# Antibody Fv variants against ribosomal-protein-alanine acetyltransferase

The target was ribosomal-protein-alanine acetyltransferase from Alphaproteobacteria.

Target sequence: MTMRTDDVPDDVKPSDLMVLKTGIEGADIVFALHQACFPPGSGERWSHTDLCEVLRMPGTLALIASRDDQPLGYGLARFAADECELLSLAVADPQRRSGVAHALVGHLIHLCRNRSMARLFLEVREDNEAARALYNKSGFKMVGRRPRYYKMANGTAKDAVTMAYSLND

Starting Fv, with the heavy chain (HC) and light chain (LC) each numbered sequentially: VH: QVQLVQSGAEVKKPGASVKVSCKASGYTFTDYDMHWVRQAPGQGLEWMGYIIPELGKTKYNEKFKGKATMTSDTSASTAYMELSSLRSDDTAVYYCARDINFYLQLDYWGQGTTVTVSS VL: DIVMTQSPSTLSASVGDRVTITCKASQSVGYELAWYQQKPGKAPKLLISDTRTLASGVPSRFSGSGSGTEFTLTISSLQPDDFATYFCQQDWDGLLTFGQGTKLEIK

Backbone model:
């Protein structure tokens, strides 16, 4: 799983954000946001075909955050049994630090709670400090680590950190 | 094609119990939650609760706790709802309905089972 | 508890009319709102999920709009098949709450 967010909540409140659920019918919007957030050569790009295949899987949904009908970011999640995995989260560059990532994560936690999920989990690269800070502030806790999970172009490797939000109570 | 086929109409006396079945076909039963909704004669729709078939976990509308019991048999792709201590105001049509991919919005409904409670 | 109130309770209209039905929530439900159609003696049928997403096979003359506490179902040009009772339903709090229904009658 890849995560891209530089977004840390700021003083601007996101009360005018619209967060909508979509599936395969929103794949083109999700793909356009994905391309804007993960430039060519980043090693984190999905093809349109791969995205569509994921969106067709049972239990998969996307969240699109918009302002004035302008898509600003997305989250992609998969529900299976009583667990939910956040597969991808991205916010377009002009809207970073506007609270969009926080709104997407908060909405996903809300959906998980309503569906009686036991936990919401994700994997994030160890050096993605902005994403890890966002998830810690949202109530996620580290629950695992996979050594040298991500292979970098310069021959080094980075660990994957597994974080989880417990939804019991 | 998704289908939910419910058991037939029931006539019961006060104090009895009834168990309504809902057989699912055309999809993987354990991938979706099953809801129960009632409609008293001439009335609107009232949500009773749901079951998560893979886990056997349930969530009830508080009004129906102690009245309704929801179960499932995953090997038979069948959900059940049992009403206990029937009263005349339990007379209603009872529907099973599947939610949309964890949306809590109901995309396919059974044909309904009429339960009539009369002395 | 969230209460869903529909208006009007009964609506008389003619084929070809543009019809609107309103659903109000006692508190914000975001976009977590569905619309159902029910004909006499039949199970409800999902028309719209998440405020404005048409269910499969639903004609494009049906549309939904709104957010938060106020939502609208619109039928742009009423057809004979559309005379039915319509229900809204919220799920914001993890409970499903239906409106009381709006009966759309031919006149």
């Amino acid at each position: 799983m890849t995560m891209r967010t530089d977004d840390v909540p700021d003083d601007v409140k996101p009360s005018d954000l619209m967060v909508l659920k979509t599936g395969i019918e929103g794949a083109d919007i999700v793909f356009a946001l994905h391309q804007a957030c993960f430039p060519p050569g980043s090693g984190e790009r999905w093809s349109h075909t791969d995205l569509c295949e994921v969106l067709r899987m049972p239990g998969t949904l996307a969240l699109i955050a918009s302002r004035d009908d302008q898509p600003l970011g997305y989250g992609l999640a998969r529900f299976a049994a009583d667990e939910c995995e956040l597969l991808s989260l991205a916010v377009a560059d002009p809207q970073r630090r506007s609270g969009v990532a926080h709104a997407l994560v908060g909405h996903l936690i809300h959906l998980c709670r309503n569906r009686s999920m036991a936990r919401l989990f994700l994997e994030v690269r160890e050096d993605n400090e902005a994403a890890r800070a966002l998830y810690n502030k949202s109530g996620f806790k580290m629950v695992g680590r996979r050594p040298r999970y991500y292979k970098m172009a310069n021959g080094t490797a980075k660990d994957a950190v597994t974080m989880a939000y417990s939804l019991n109570d | 094609q998704v289908q939910l086929v419910q058991s037939g109409a029931e006539v019961k006396k006060p104090g009895a119990s009834v168990k309504v079945s809902c057989k699912a076909s055309g999809y993987t039963f354990t991938d979706y939650d099953m809801h129960w909704v009632r409609q008293a004669p001439g009335q609107g729709l009232e949500w009773m609760g749901y079951i998560i078939p893979e886990l056997g976990k349930t969530k009830y509308n508080e009004k129906f706790k102690g009245k309704a019991t929801m179960t499932s048999d995953t090997s038979a792709s069948t959900a059940y709802m049992e009403l206990s201590s029937l009263r005349s105001d339990d007379t209603a049509v009872y529907y099973c309905a599947r939610d949309i991919n964890f949306y809590l919005q109901l995309d396919y409904w059974g044909q309904g089972t009429t339960v009539t409670v009369s002395s | 508890d969230i209460v869903m109130t529909q208006s009007p309770s009964t609506l008389s209209a003619s084929v070809g009319d543009r019809v609107t039905i309103t659903c109000k929530a006692s508190q914000s439900v975001g976009y977590e709102l569905a619309w159902y159609q029910q004909k006499p003696g039949k199970a409800p049928k999902l028309l719209i999920s998440d405020t404005r997403t048409l269910a499969s096979g639903v004609p494009s003359r049906f549309s939904g709009s709104g957010s938060g506490t106020e939502f609208t179902l619109t039928i742009s040009s009423l057809q004979p098949d559309d005379f039915a009772t319509y229900f809204c339903q919220q799920d914001w709090d993890g409970l499903l709450t239906f409106g009381q229904g709006t009966k759309l009658e031919i006149k």

All structures and binding effects described here were predicted by computation, and none was measured.

## CDR-L3 and CDR-H3

The design with LC G94H was predicted to be a far weaker hit than the starting Fv, which served as the reference. The glycine's backbone had hydrogen-bonded to target N114, whereas the histidine variant could not be placed reliably. Perhaps a ring did not fit so close to the target helix.

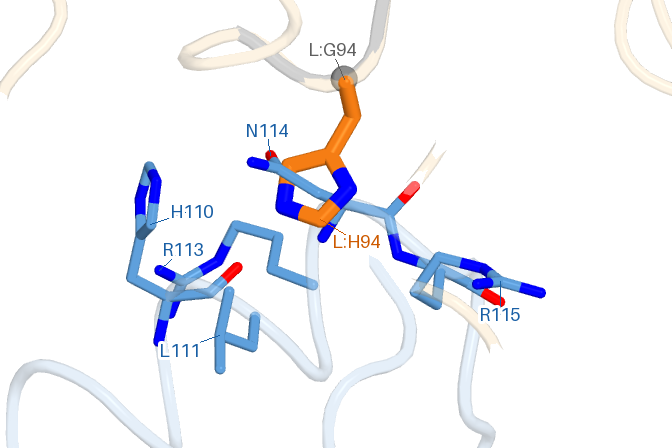
LC G94H laid onto the reference pose near target H110, N114 and R115, with the old side chain gray, the new one orange and target residues blue. Dashes in these pictures mark polar contacts in a single prediction; the text goes by what most predictions agree on, which may be fewer bonds.

Binding was modelled for HC F102E, and the replacement hurt it. The phenylalanine had rested against target G59, F79 and R115; with glutamate, no dependable pose emerged. A carboxylate was probably a poor substitute for a ring that covered backbone and aromatic surface.

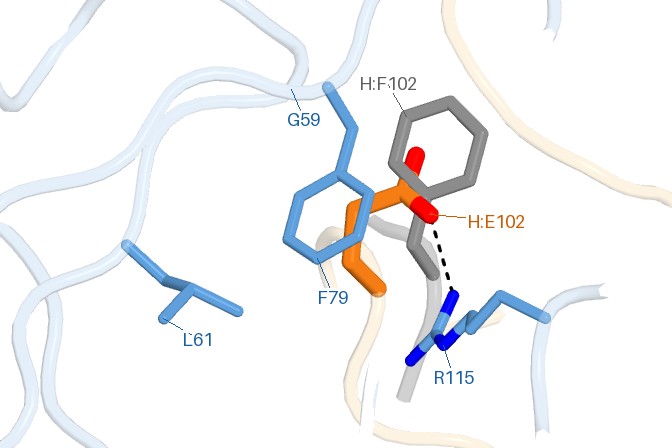
HC F102E beside target G59, L61, F79 and R115.

The LC G94S variant was expected to bind far more weakly than the reference. Its pose was uncertain, leaving the backbone bond to target N114 in doubt. Since even serine was so costly, the loop may have needed glycine's lack of bulk or its unusual backbone freedom.

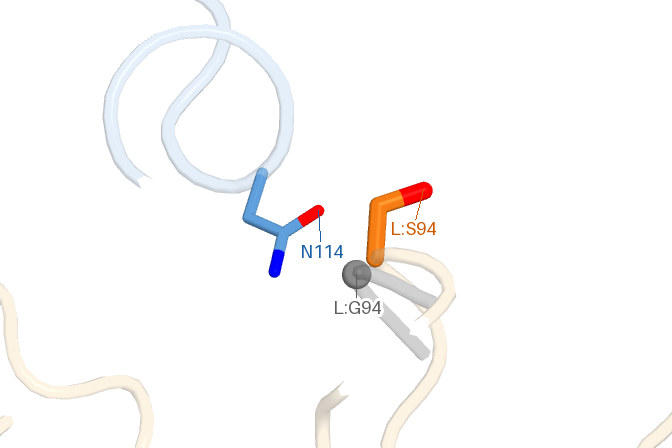
LC G94S next to target N114.

## CDR-L2 and the heavy-chain loops

With LC D50Y, the Fv was a much weaker predicted hit than the reference. The aspartate had lain against target K21 and formed a salt bridge with it. The variant gave no trustworthy complex, but a bulky, neutral tyrosine could not have kept that charge pair.

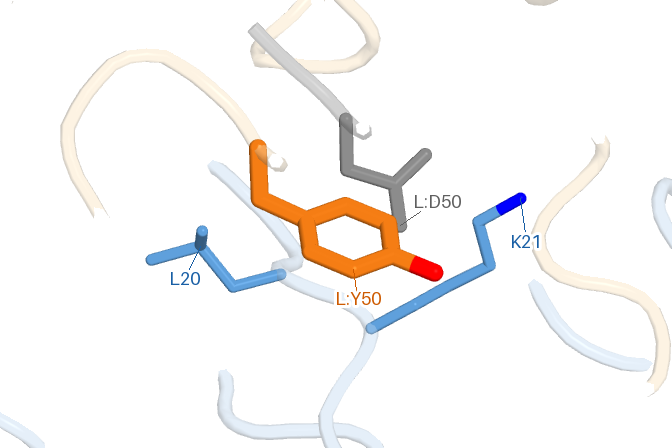
LC D50Y with target L20 and K21.

HC L104W, when evaluated, hurt predicted binding. This CDR-H3 leucine had only grazed target N114 and R115, and the tryptophan design had no well-defined pose. Light contact did not necessarily mean there was room for an indole.

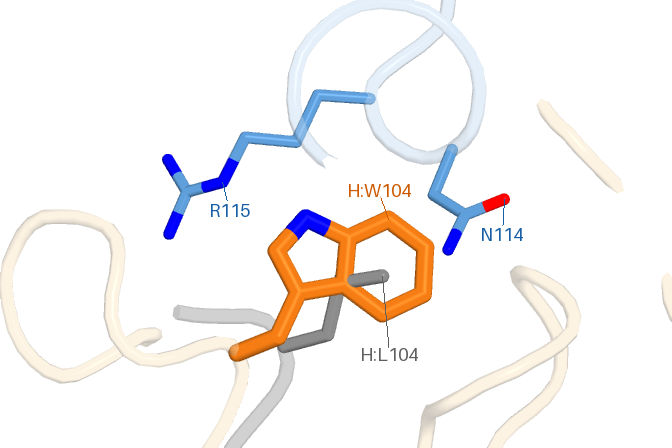
HC L104W near target N114 and R115.

The HC F102Y/LC W92Y variant was expected to bind on par with the reference, and was not carried forward. HC Y102 lay against target G59, F79 and R115, as the phenylalanine had. LC Y92 kept the tryptophan's packing against target H110 and its backbone hydrogen bonds to H110 and N114. Both sites seemed to accept another aromatic ring, at least in combination.

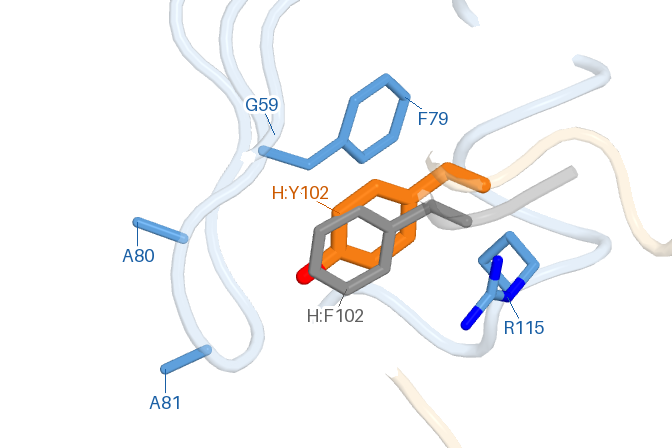
HC F102Y among target G59, F79, A81 and R115.

The design carrying HC K57N came out as a far weaker computed hit than the reference. The CDR-H2 lysine had merely brushed target S116, and the asparagine variant could not be positioned with confidence. So marginal a contact did not explain so large a loss.

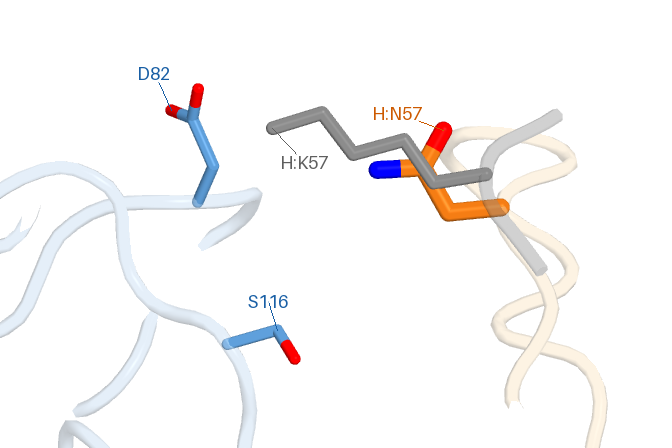
HC K57N near target D82 and S116.

Binding was computed for HC D31E/Y103D, and the pair weakened it. HC D31 had leaned on target P58, and HC Y103 on target K21 and L61; the new contacts could not be assigned. Losing the aromatic ring was the more drastic chemical change, but neither replacement was tested alone.

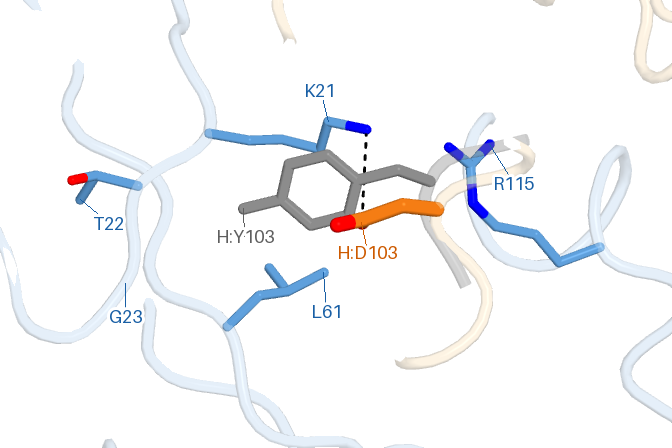
HC Y103D with target K21, T22, L61 and R115.

## Around target N114 and R115

The LC D91S variant was predicted to bind far more strongly, and became the reference. Aspartate and serine alike only skimmed target N114. Elsewhere, HC I52 gained packing against target R115, and LC E32 exchanged its salt bridge to target K21 for a hydrogen bond to target H110. The local contacts did not account for the gain, though serine may have avoided the cost of partly burying an unpaired charge.

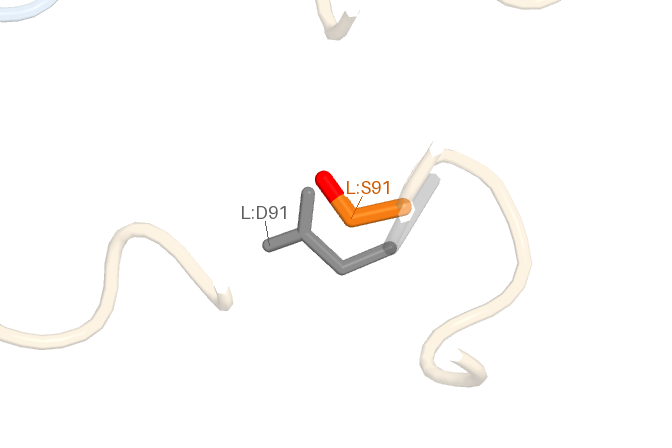
LC D91S, with no target residue close enough to be drawn.

Adding HC D33S/LC A55R gave a stronger predicted hit, which took over as the reference. HC D33 had formed a salt bridge with target R115, whereas the serine made no lasting contact. LC R55 just reached target E25, where the alanine had had no steady partner.

Around them, HC Y32 settled against target P58, HC Y50 hydrogen-bonded to target S116, and HC K57 formed a salt bridge with target D82. The recently gained HC I52 and LC E32 contacts disappeared, as did a hydrogen bond from HC Y103 to the target K21 backbone. This rearrangement may have outweighed the lost salt bridge, but the benefit could not be assigned to either replacement.

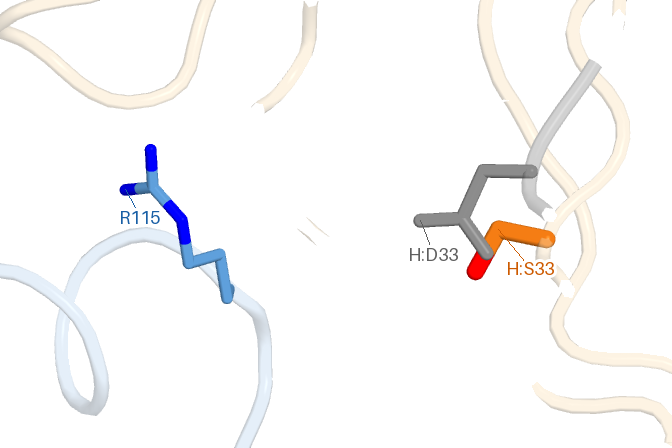
HC D33S beside target R115.

Binding was then modelled for HC F102D, which hurt it severely. In this reference, the ring contacted target G59, F79, R115 and M117, while its backbone hydrogen-bonded to R115. Aspartate yielded no reliable pose, and was probably too short and too polar to cover that surface.

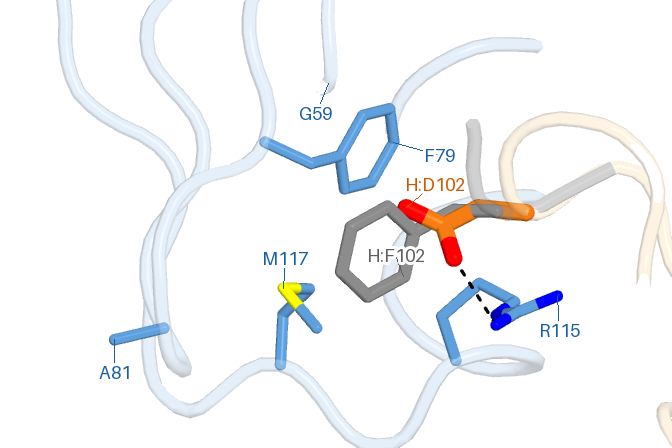
HC F102D among target G59, F79, R115 and M117.

HC F102E, now on the updated reference, was expected to bind far more weakly. Glutamate retained the backbone bond and the packing against target F79 and R115, but lost G59 and M117. HC Y103 picked up target T22 and LC E32 bonded to target H110, while two of this reference's salt bridges broke: HC K57 to target D82 and LC E32 to target K21. Even beside an arginine, an acid apparently could not stand in for the ring.

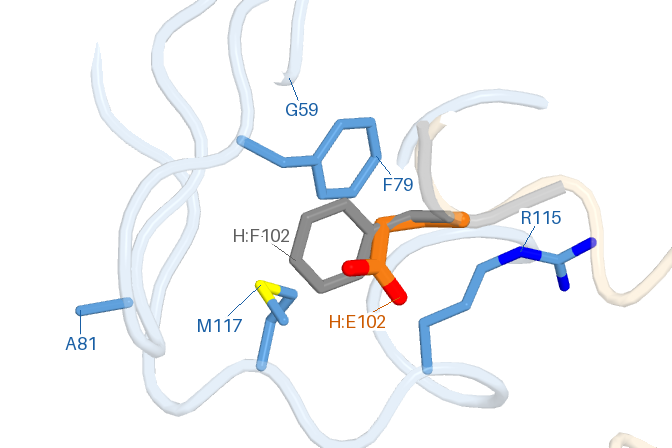
HC F102E among target G59, F79, R115 and M117.

## The target loops at A81 and G59

The design with HC I52R was a stronger computed hit and became the reference. Isoleucine had simply rested on target A81, whereas arginine hydrogen-bonded to its backbone. HC Y103 also regained its bond to the target K21 backbone, although HC Y32, Y50 and L55 lost their respective contacts with target P58, S116 and D82. A long hydrogen-bond donor plausibly suited an accessible loop carbonyl better than a hydrocarbon did.

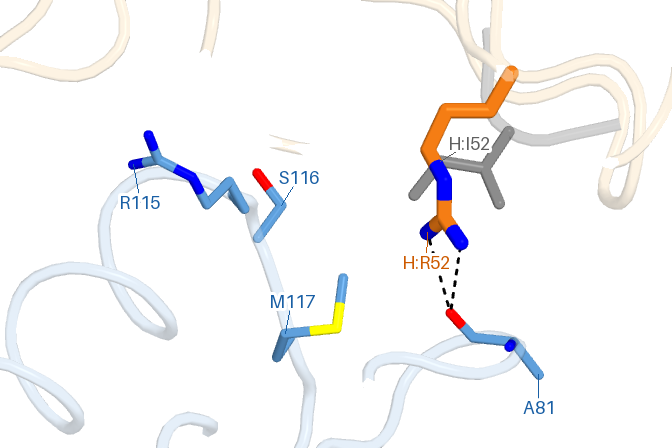
HC I52R with target A81, R115, S116 and M117.

Evaluating HC N101H/F102Y showed that the pair hurt predicted binding. The asparagine had hydrogen-bonded to the backbone of target G59 and T60; histidine kept the G59 bond and leaned on target P58. Tyrosine held target F79 and R115 but lost the ring's contact with G59. New contacts from HC R52, E54 and L55 to target R115, A81 and D82, respectively, accompanied the loss of the HC Y103 bond to target K21. Tyrosine's earlier tolerance cast suspicion on the histidine, but that had been a different background, and neither change was isolated.

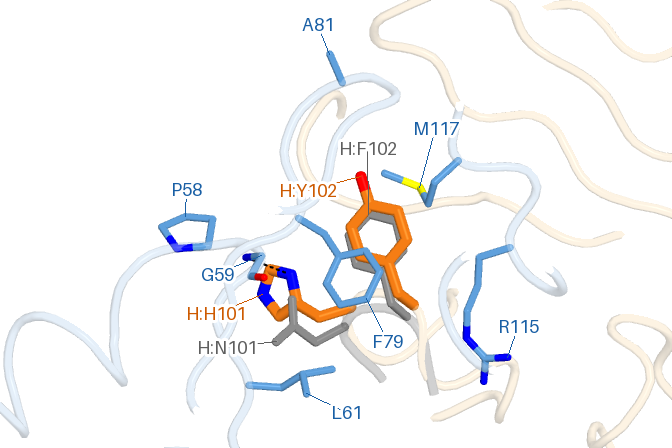
HC N101H/F102Y near target P58, G59, F79 and R115.

## The whole interface

The best design combined HC D33S/I52R with LC A55R/D91S. It had a confidently modelled interface and was predicted to bind far more strongly than the starting Fv.

Final sequence: VH: QVQLVQSGAEVKKPGASVKVSCKASGYTFTDYSMHWVRQAPGQGLEWMGYIRPELGKTKYNEKFKGKATMTSDTSASTAYMELSSLRSDDTAVYYCARDINFYLQLDYWGQGTTVTVSS VL: DIVMTQSPSTLSASVGDRVTITCKASQSVGYELAWYQQKPGKAPKLLISDTRTLRSGVPSRFSGSGSGTEFTLTISSLQPDDFATYFCQQSWDGLLTFGQGTKLEIK

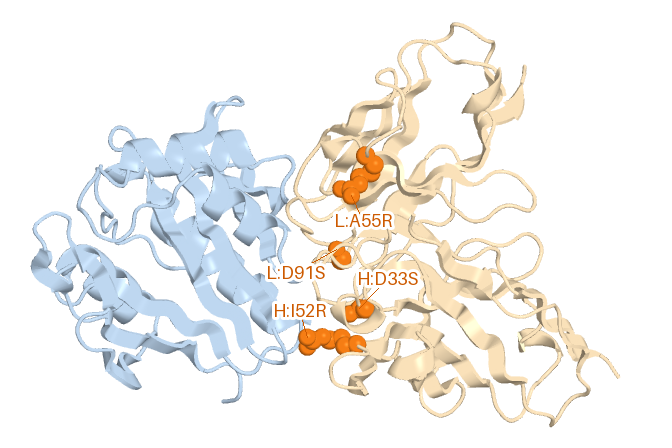
The final complex, with the target pale blue, the binder pale orange and side chains that differ from the start as orange spheres.

The predictions favored an interface centered on CDR-H3, with an aromatic ring at HC 102 against target G59, F79 and R115. Beside it, the best design had asparagine at HC 101 bonding to the target loop backbone, tyrosine at HC 103 against target K21, and leucine at HC 104 against target R115. At HC 52, arginine was preferred to isoleucine and reached the backbone of target A81.

On the light chain, the models favored an acid at LC 50 facing target K21, supported by LC E32, with LC Y31 and R52 covering target M18 and L20. Along the helix bearing target H110 and N114, they favored a small neutral residue at LC 91 and glycine at LC 94, and accepted tryptophan or tyrosine at LC 92. They argued against acids at HC 102 or LC 91, a bulky ring at HC 104 or LC 50, even a small side chain at LC 94, and giving up the lysine at HC 57.